# Antibody variants against a Clostridiaceae SH3 domain-containing protein

The target was an SH3 domain-containing protein from Clostridiaceae.

Target sequence: MKYRVVFPHIANEINFLDLKKGDRVVKGEEFIGNPVWKNWVYCISEGTLREGWIPKQLLADLGEEYYLTEDYTSKELDCSKGDILIPMNEMNGWAFCVNPEKQTRGWVPLAKLELMI

Starting antibody Fv, numbered sequentially along each chain: VH: QVQLVESGGGVVRPGRSLRLSCAASGFDFKTLGMNWVRQAPGKGLEWVAYILLKSLYIYYRDSVKGRFTISRDDSKNTLYLQMNSLRTEDTAVYYCARRTVIPGDSKSQSYILDVWGLGTTVTVSS VL: DIVMTQSPLSLSVTPGEPASISCRSSQSSLLSNGNRRLDWYLQKPGHSPQLLIYLVSNRFSGVPDRFSGSGSGTEYTLKISRVEAEDVGVYYCMQAGGNSATFGQGTKLEIK

A model of the two together, with the target as the first chain:
């Protein structure tokens, strides 16, 4: 299965999370004003002070904190219209993709992608 | 309704101290970052300090570092600014402002100062 | 530190006419897309500031569509397509970097 990029995507390289299974995060807002973020939780890594959105599916509740049930990065993939991507995982309207030509990887909104036949 | 109310301003001599308070209501205060922003008479807006939720991170503008202390009491929904060694250039209206995270076109954070109080006036003069 | 320079510092506009305010950053972008986290605020006379535009071009909730933002790199613009009487006040650009912020010096808009 492959996607073609139909709209460019520009990543924010400064503010991405890079977490391991069992890492703890402080819960922030679940979403604000936009239903496309419904199943994303805004979180803060206490050790790095990095912030970002984490799929709710990857969080286990410890009362005052969450912990990651698997490794997670919030890193997004810079991509240009016409790029061909291989999806590795899809969650909540986003796909974690590999660009084999550029040897890069990260999250891209599904709305910017079309399925290749 | 979401509301921020500042208090604790007044007239003091240089070198004295004041403590400002910002009472928050209508939202889950402990989950959001908070700011102090000031405006000297006839001048523009000047950011002063920021405190993250759970006091995980605190940052100050250079001109107040070491003299001002931002803090929060989440059990009272209250933000504080302790201002020590006050100078005439600290004379301003002090606003508290809520930081909120707002999604853009990506997973990148977009944060804004979406709710402001009415301000409290601090006058430092001899 | 980043300096945000606004131009003009004041302007007088006939009601119904367009207005344009620019904001220049002393440093290049902090984001991978070449843009800064740049917001626009309006402070009406006797009021606290209110958000108009966030992340260069996004209108905040309840902001009329006559307000628009644009720009990239070190230069950003707020446009009002048709100025109305309630648009009077001081407009500030703001750049956020990490956990700090810098405001421009403000642009006062008046009605002729």
């Amino acid at each position: 299965m492959k996607y073609r990029v139909v709209f460019p995507h520009i990543a924010n390289e400064i503010n991405f999370l890079d977490l391991k299974k069992g890492d703890r995060v402080v819960k922030g807002e679940e979403f604000i004003g936009n239903p496309v973020w419904k199943n994303w939780v805004y979180c803060i890594s206490e050790g790095t002070l990095r912030e970002g959105w984490i799929p709710k599916q990857l969080l286990a509740d410890l009362g005052e904190e969450y912990y990651l049930t698997e490794d997670y990065t919030s890193k997004e993939l810079d991509c240009s219209k016409g790029d061909i991507l291989i999806p590795m995982n899809e969650m909540n309207g986003w796909a974690f993709c590999v660009n084999p030509e550029k040897q890069t990887r990260g999250w891209v909104p599904l709305a910017k992608l079309e399925l290749m036949i | 309704q979401v509301q921020l109310v500042e208090s604790g301003g007044g007239v003091v001599r240089p070198g004295r101290s004041l403590r400002l308070s910002c009472a928050a209501s209508g939202f889950d205060f402990k989950t959001l970052g908070m700011n102090w922003v000031r405006q000297a008479p006839g001048k523009g807006l000047e950011w002063v300090a920021y405190i993250l939720l759970k006091s995980l991170y605190i940052y100050y503008r250079d001109s107040v570092k070491g003299r001002f202390t931002i803090s929060r009491d989440d059990s009272k929904n209250t933000l504080y600014l302790q201002m020590n060694s006050l100078r005439t250039e600290d004379t301003a209206v002090y606003y508290c402002a809520r930081r909120t995270v707002i999604p853009g076109d990506s997973k990148s954070q977009s944060y804004i100062l979406d709710v402001w109080g009415l301000g409290t006036t601090v006058t430092v003069s001899s | 530190d980043i300096v945000m320079t606004q131009s003009p510092l004041s302007l007088s506009v006939t009601p119904g006419e367009p207005a344009s305010i620019s904001c220049r950053s002393s440093q290049s972008s902090l984001l991978s897309n070449g843009n800064r986290r740049l917001d626009w605020y309006l402070q009406k006379p006797g009021h606290s500031p209110q958000l108009l535009i966030y992340l260069v071009s996004n209108r905040f909730s309840g902001v009329p569509d006559r307000f628009s933002g644009s720009g990239s790199g070190t230069e950003y613009t707020l446009k009002i397509s048709r100025v109305e009487a309630e648009d009077v006040g001081v407009y500030y650009c703001m750049q956020a970097g990490g956990n700090s912020a810098t405001f421009g010096q403000g642009t006062k808009l008046e009605i002729k």

Every structure and binding effect here was computed, not measured.

## 1. Heavy Tyr57→Met

We began in CDR-H2 with heavy Tyr57→Met, where the tyrosine lay against target Leu49. The mutant ranked better and became the incumbent. Methionine kept that contact, and neighbouring heavy Leu56 reached target Ile44, so a flexible side chain may have fitted this hydrophobic patch more easily.

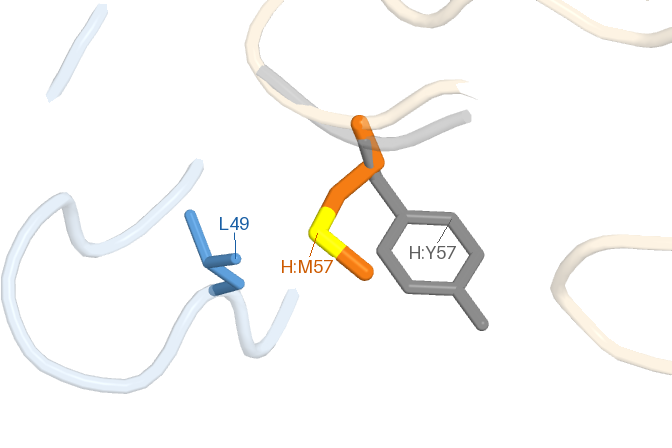
Heavy Tyr57→Met beside target Leu49, with the old side chain gray, the new one orange and the target blue. The close-ups each come from a single predicted structure, whose polar contacts are dashed; the description keeps to bonds found in a majority of the models.

## 2. Light Leu31→Asp

Light Leu31→Asp replaced a CDR-L1 residue that only grazed target Asn12 and Ile14. Predicted binding was unchanged, and the incumbent stayed. Aspartate made no lasting contact, suggesting a peripheral position.

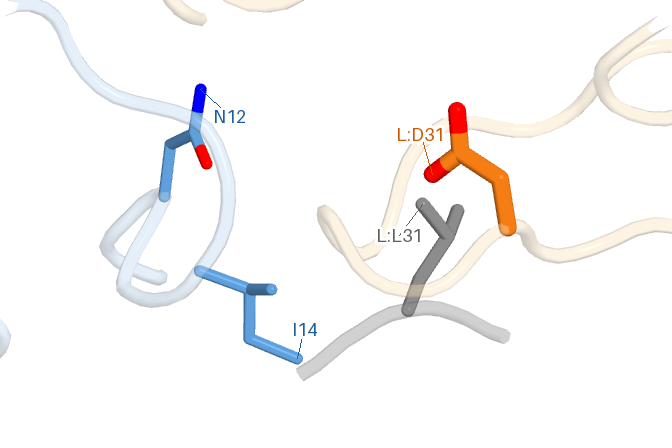
Light Leu31→Asp with target Asn12 and Ile14.

## 3. Heavy Ser108→Tyr

In CDR-H3, heavy Ser108→Tyr changed a serine that touched target Glu13 and made a backbone hydrogen bond to target Glu76. This mutant ranked about the same and was set aside. Tyrosine exchanged both contacts for packing against target Asn12, perhaps an even trade.

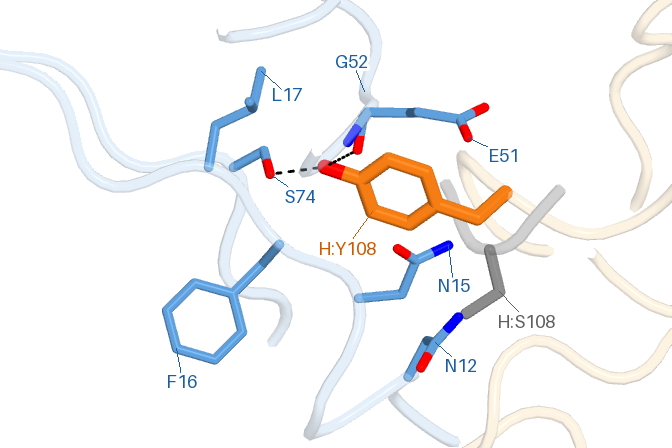
Heavy Ser108→Tyr among target residues including Asn12, Phe16 and Glu51.

## 4. Heavy Leu56→Gln/Ile102→Phe

Next came heavy Leu56→Gln/Ile102→Phe. The CDR-H2 leucine covered target Val26, Ile44 and Leu49, while the CDR-H3 isoleucine had no regular partner. Predicted affinity decreased, and the pair was dropped. The complex could not be modelled reliably. Polar glutamine may have suited the hydrophobic patch poorly, but either replacement could have been responsible.

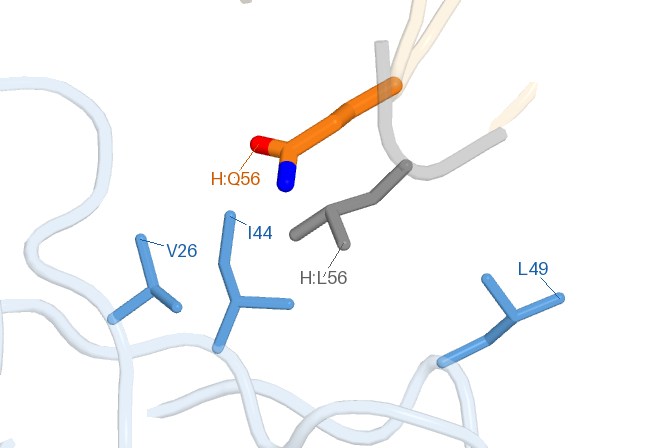
Heavy Leu56→Gln with target Val26, Ile44 and Leu49.

## 5. Heavy Lys107→Met

Heavy Lys107→Met removed a charge from CDR-H3. The lysine lay among target Trp37, Trp40, Trp94 and Trp107, with a hydrogen bond to target Tyr72 and a backbone one to Glu76. Predicted affinity held level, so lysine stayed. Methionine lost the bond to Tyr72 but kept the tryptophans and the backbone bond, suggesting that the charge was dispensable.

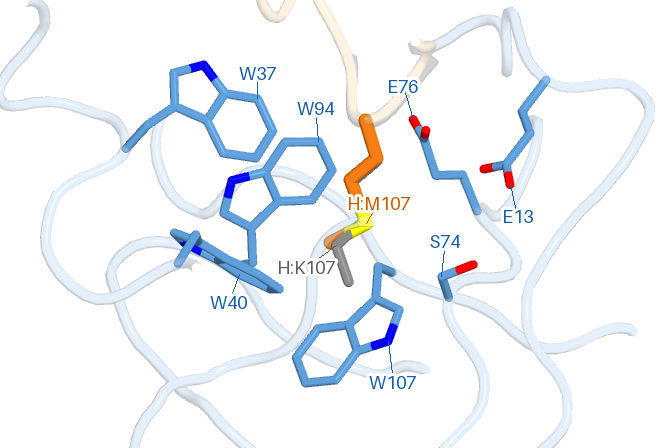
Heavy Lys107→Met with target Trp37, Trp40, Glu76, Trp94 and Trp107.

## 6. Heavy Ser108→Lys

With heavy Ser108→Lys we returned to the serine beside target Glu13 and Glu76. The mutant ranked alongside the incumbent without displacing it. Lysine reached target Trp37, Trp53 and Glu76, with a backbone hydrogen bond to Trp53. Losses elsewhere, including the salt bridge from heavy Asp105 to target Lys112, may have cancelled those gains.

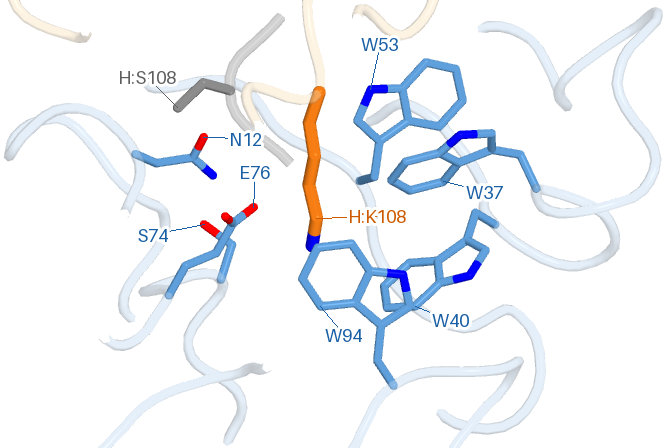
Heavy Ser108→Lys among target residues including Trp37, Trp53 and Glu76.

## 7. Heavy Ser108→Pro

Heavy Ser108→Pro put a ring into the backbone at that same contact with target Glu13 and Glu76. It was predicted to weaken binding and was discarded. Proline merely brushed Glu13, and heavy Lys107 lost its bond to target Tyr72. Tyrosine and lysine had also given up the backbone bond to Glu76, so proline's rigidity seemed the likelier cause.

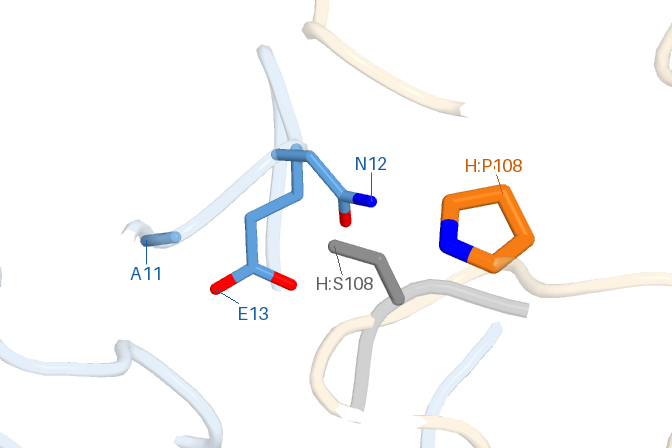
Heavy Ser108→Pro with target Ala11, Asn12 and Glu13.

## 8. Heavy Lys107→Pro

One position back, heavy Lys107→Pro replaced the lysine nestled among the target's tryptophans. Predicted binding was reduced, and the incumbent stood. Proline touched target Trp37, Trp53, Glu76 and Trp94, but lost Trp40, Trp107 and both hydrogen bonds. Methionine had preserved those tryptophans and the backbone bond, so proline's shorter reach or missing amide hydrogen may have mattered.

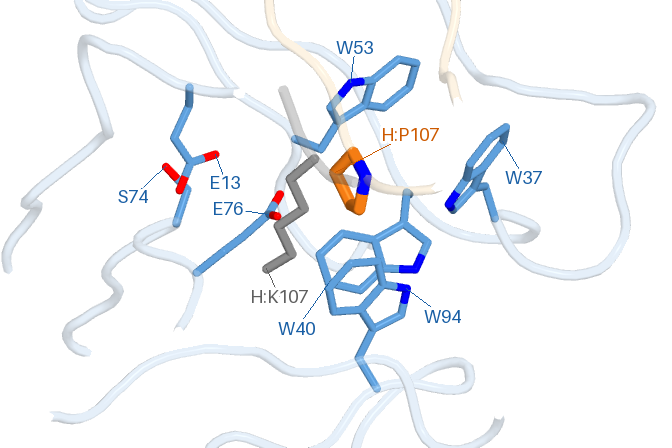
Heavy Lys107→Pro with target Trp37, Trp40, Trp53, Glu76 and Trp94.

## 9. Heavy Leu32→Tyr

Over in CDR-H1, heavy Leu32→Tyr altered a residue resting on target Glu29. Predicted affinity increased, giving us a new incumbent. Tyrosine still lay against Glu29 and, being more polar, perhaps made a better neighbour for it. Elsewhere, heavy Ile102 met target Phe31, and heavy Tyr111 hydrogen-bonded to target Glu51 as heavy Arg99 lost its salt bridge there.

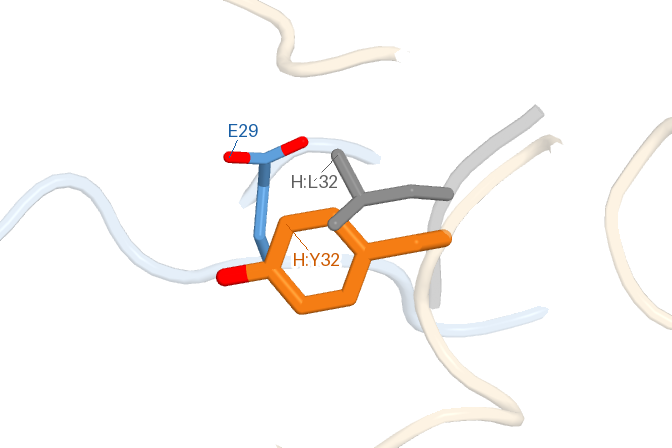
Heavy Leu32→Tyr beside target Glu29.

## 10. Light Arg37→Lys

Light Arg37→Lys shortened a CDR-L1 side chain that formed a salt bridge with target Glu13. The ranking hardly moved, and arginine was retained. Lysine found no steady partner, so the bridge apparently contributed little.

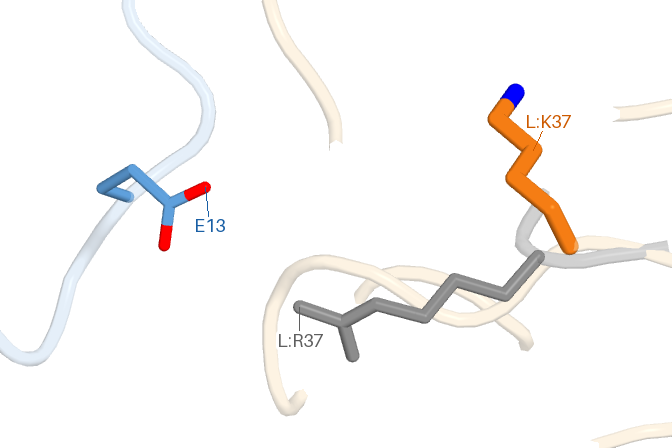
Light Arg37→Lys with target Glu13.

## 11. Light Gly98→Glu

Light Gly98→Glu added an acid at a CDR-L3 position with no consistent target contact. Predicted binding was unchanged, as was the incumbent. The glutamate sat near the like charge of target Glu51, but any repulsion seemed small or offset.

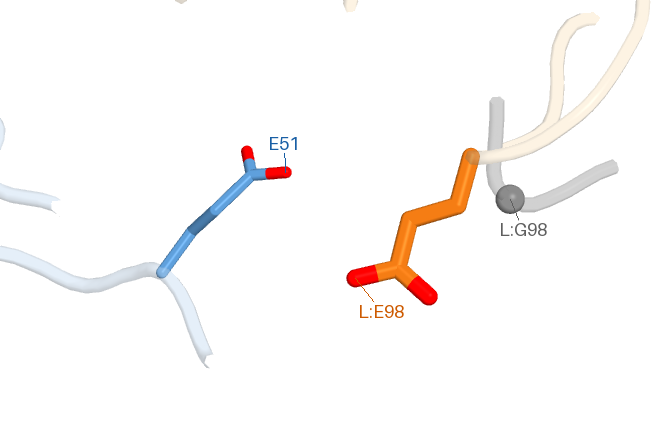
Light Gly98→Glu with target Glu51.

## 12. Heavy Lys54→Asn/Thr100→Asp

Heavy Lys54→Asn/Thr100→Asp involved two loops: the CDR-H2 lysine leaned on target Val26, and the CDR-H3 threonine skimmed target Glu29. The mutant ranked far worse and went no further. No dependable model of the complex emerged. Lost packing on Val26 and repulsion between aspartate and Glu29 were both plausible, but neither replacement was tested alone.

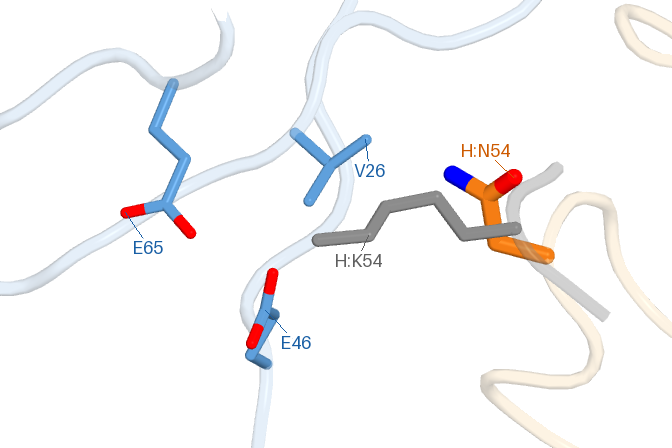
Heavy Lys54→Asn with target Val26, Glu46 and Glu65.

## 13. Heavy Leu52→Ser/light Gly98→Glu

Heavy Leu52→Ser/light Gly98→Glu spanned both chains. The CDR-H2 leucine contacted target Ile44, while the glycine had no stable contact. Predicted binding was improved, and both replacements entered the incumbent.

Serine scarcely reached Ile44 and glutamate held no partner, so their own contacts did not explain the gain. Elsewhere, heavy Arg99 regained its bridge to target Glu51, which heavy Met57 now also touched, and heavy Lys107 left target Trp37 and Trp40. The glutamate alone had been neutral, hinting that the smaller serine let the loops resettle, although the two may have acted together.

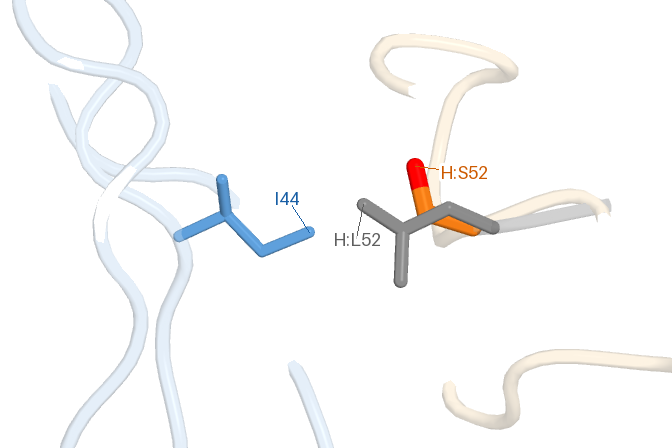
Heavy Leu52→Ser beside target Ile44.

## 14. Heavy Pro103→Ile

Heavy Pro103→Ile exchanged the CDR-H3 proline seated against target Phe31, Trp37 and Trp53. Predicted affinity was lower, so proline remained. Isoleucine touched the same aromatic rings, but contacts shifted from heavy Asp105 through Lys107, suggesting that proline had helped shape the loop.

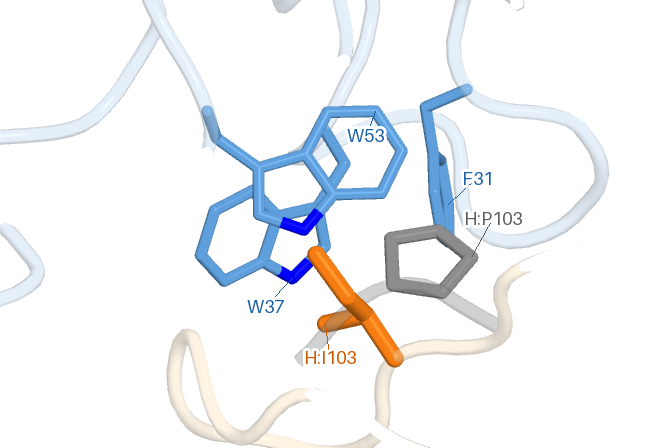
Heavy Pro103→Ile with target Phe31, Trp37 and Trp53.

## 15. Heavy Arg99→Gly

Heavy Arg99→Gly removed the CDR-H3 side chain that formed the salt bridge with target Glu51. This mutant ranked worse and was not kept. Glycine made no steady contact, the antibody shifted on the target, and heavy Val101 lost its packing against target Glu29. An earlier incumbent had fared well without the bridge, so lost bulk and a looser backbone may have counted alongside the charge.

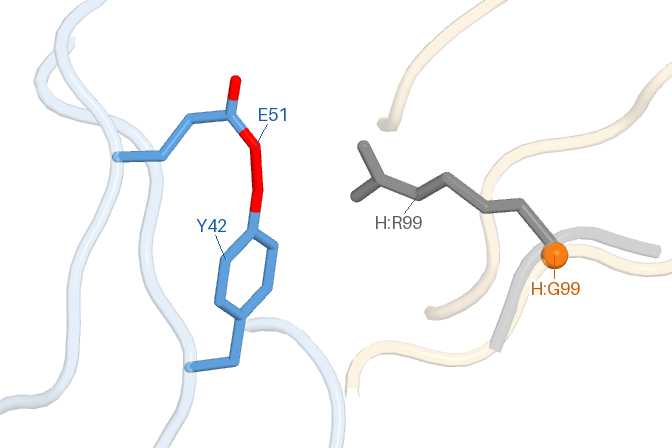
Heavy Arg99→Gly with target Tyr42 and Glu51.

## The best design and what the predictions favored

The best design was mutant 13, carrying heavy Leu32→Tyr/Leu52→Ser/Tyr57→Met and light Gly98→Glu. It ranked far better than the start, and its interface was predicted with confidence.

Final sequence: VH: QVQLVESGGGVVRPGRSLRLSCAASGFDFKTYGMNWVRQAPGKGLEWVAYISLKSLMIYYRDSVKGRFTISRDDSKNTLYLQMNSLRTEDTAVYYCARRTVIPGDSKSQSYILDVWGLGTTVTVSS VL: DIVMTQSPLSLSVTPGEPASISCRSSQSSLLSNGNRRLDWYLQKPGHSPQLLIYLVSNRFSGVPDRFSGSGSGTEYTLKISRVEAEDVGVYYCMQAGENSATFGQGTKLEIK

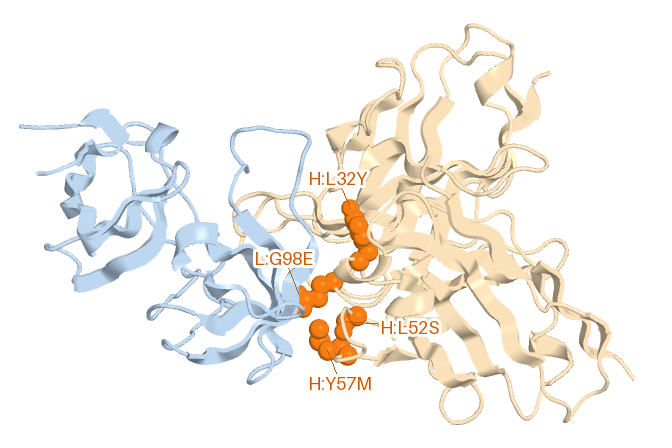
The final complex, with the target pale blue, the binder pale orange and side chains that differ from the start as orange spheres.

So what did this target want? The predictions favored an interface carried by the heavy chain. In CDR-H2, Leu53, Lys54, Leu56 and Met57 laid largely nonpolar side chains over target Val26, Ile44 and Leu49, with methionine preferred to tyrosine at 57. A small serine at heavy 52 was favored in company with light Glu98, and heavy Tyr32 was preferred to leucine against target Glu29.

In CDR-H3, the predictions favored keeping heavy Arg99 opposite target Glu51 and the rigid heavy Pro103 against target Phe31, Trp37 and Trp53. Heavy Val101 added packing on target Tyr42 and Trp53, while heavy Ser106, Gln109 and Tyr111 supplied hydrogen bonds to target Glu76, Trp53 and Tyr42, respectively.

The single light-chain replacements made little difference. The predictions disfavored proline at heavy 107 or 108, isoleucine at heavy 103 and glycine at heavy 99, along with two heavy-chain combinations judged only as pairs: Leu56→Gln/Ile102→Phe and, above all, Lys54→Asn/Thr100→Asp.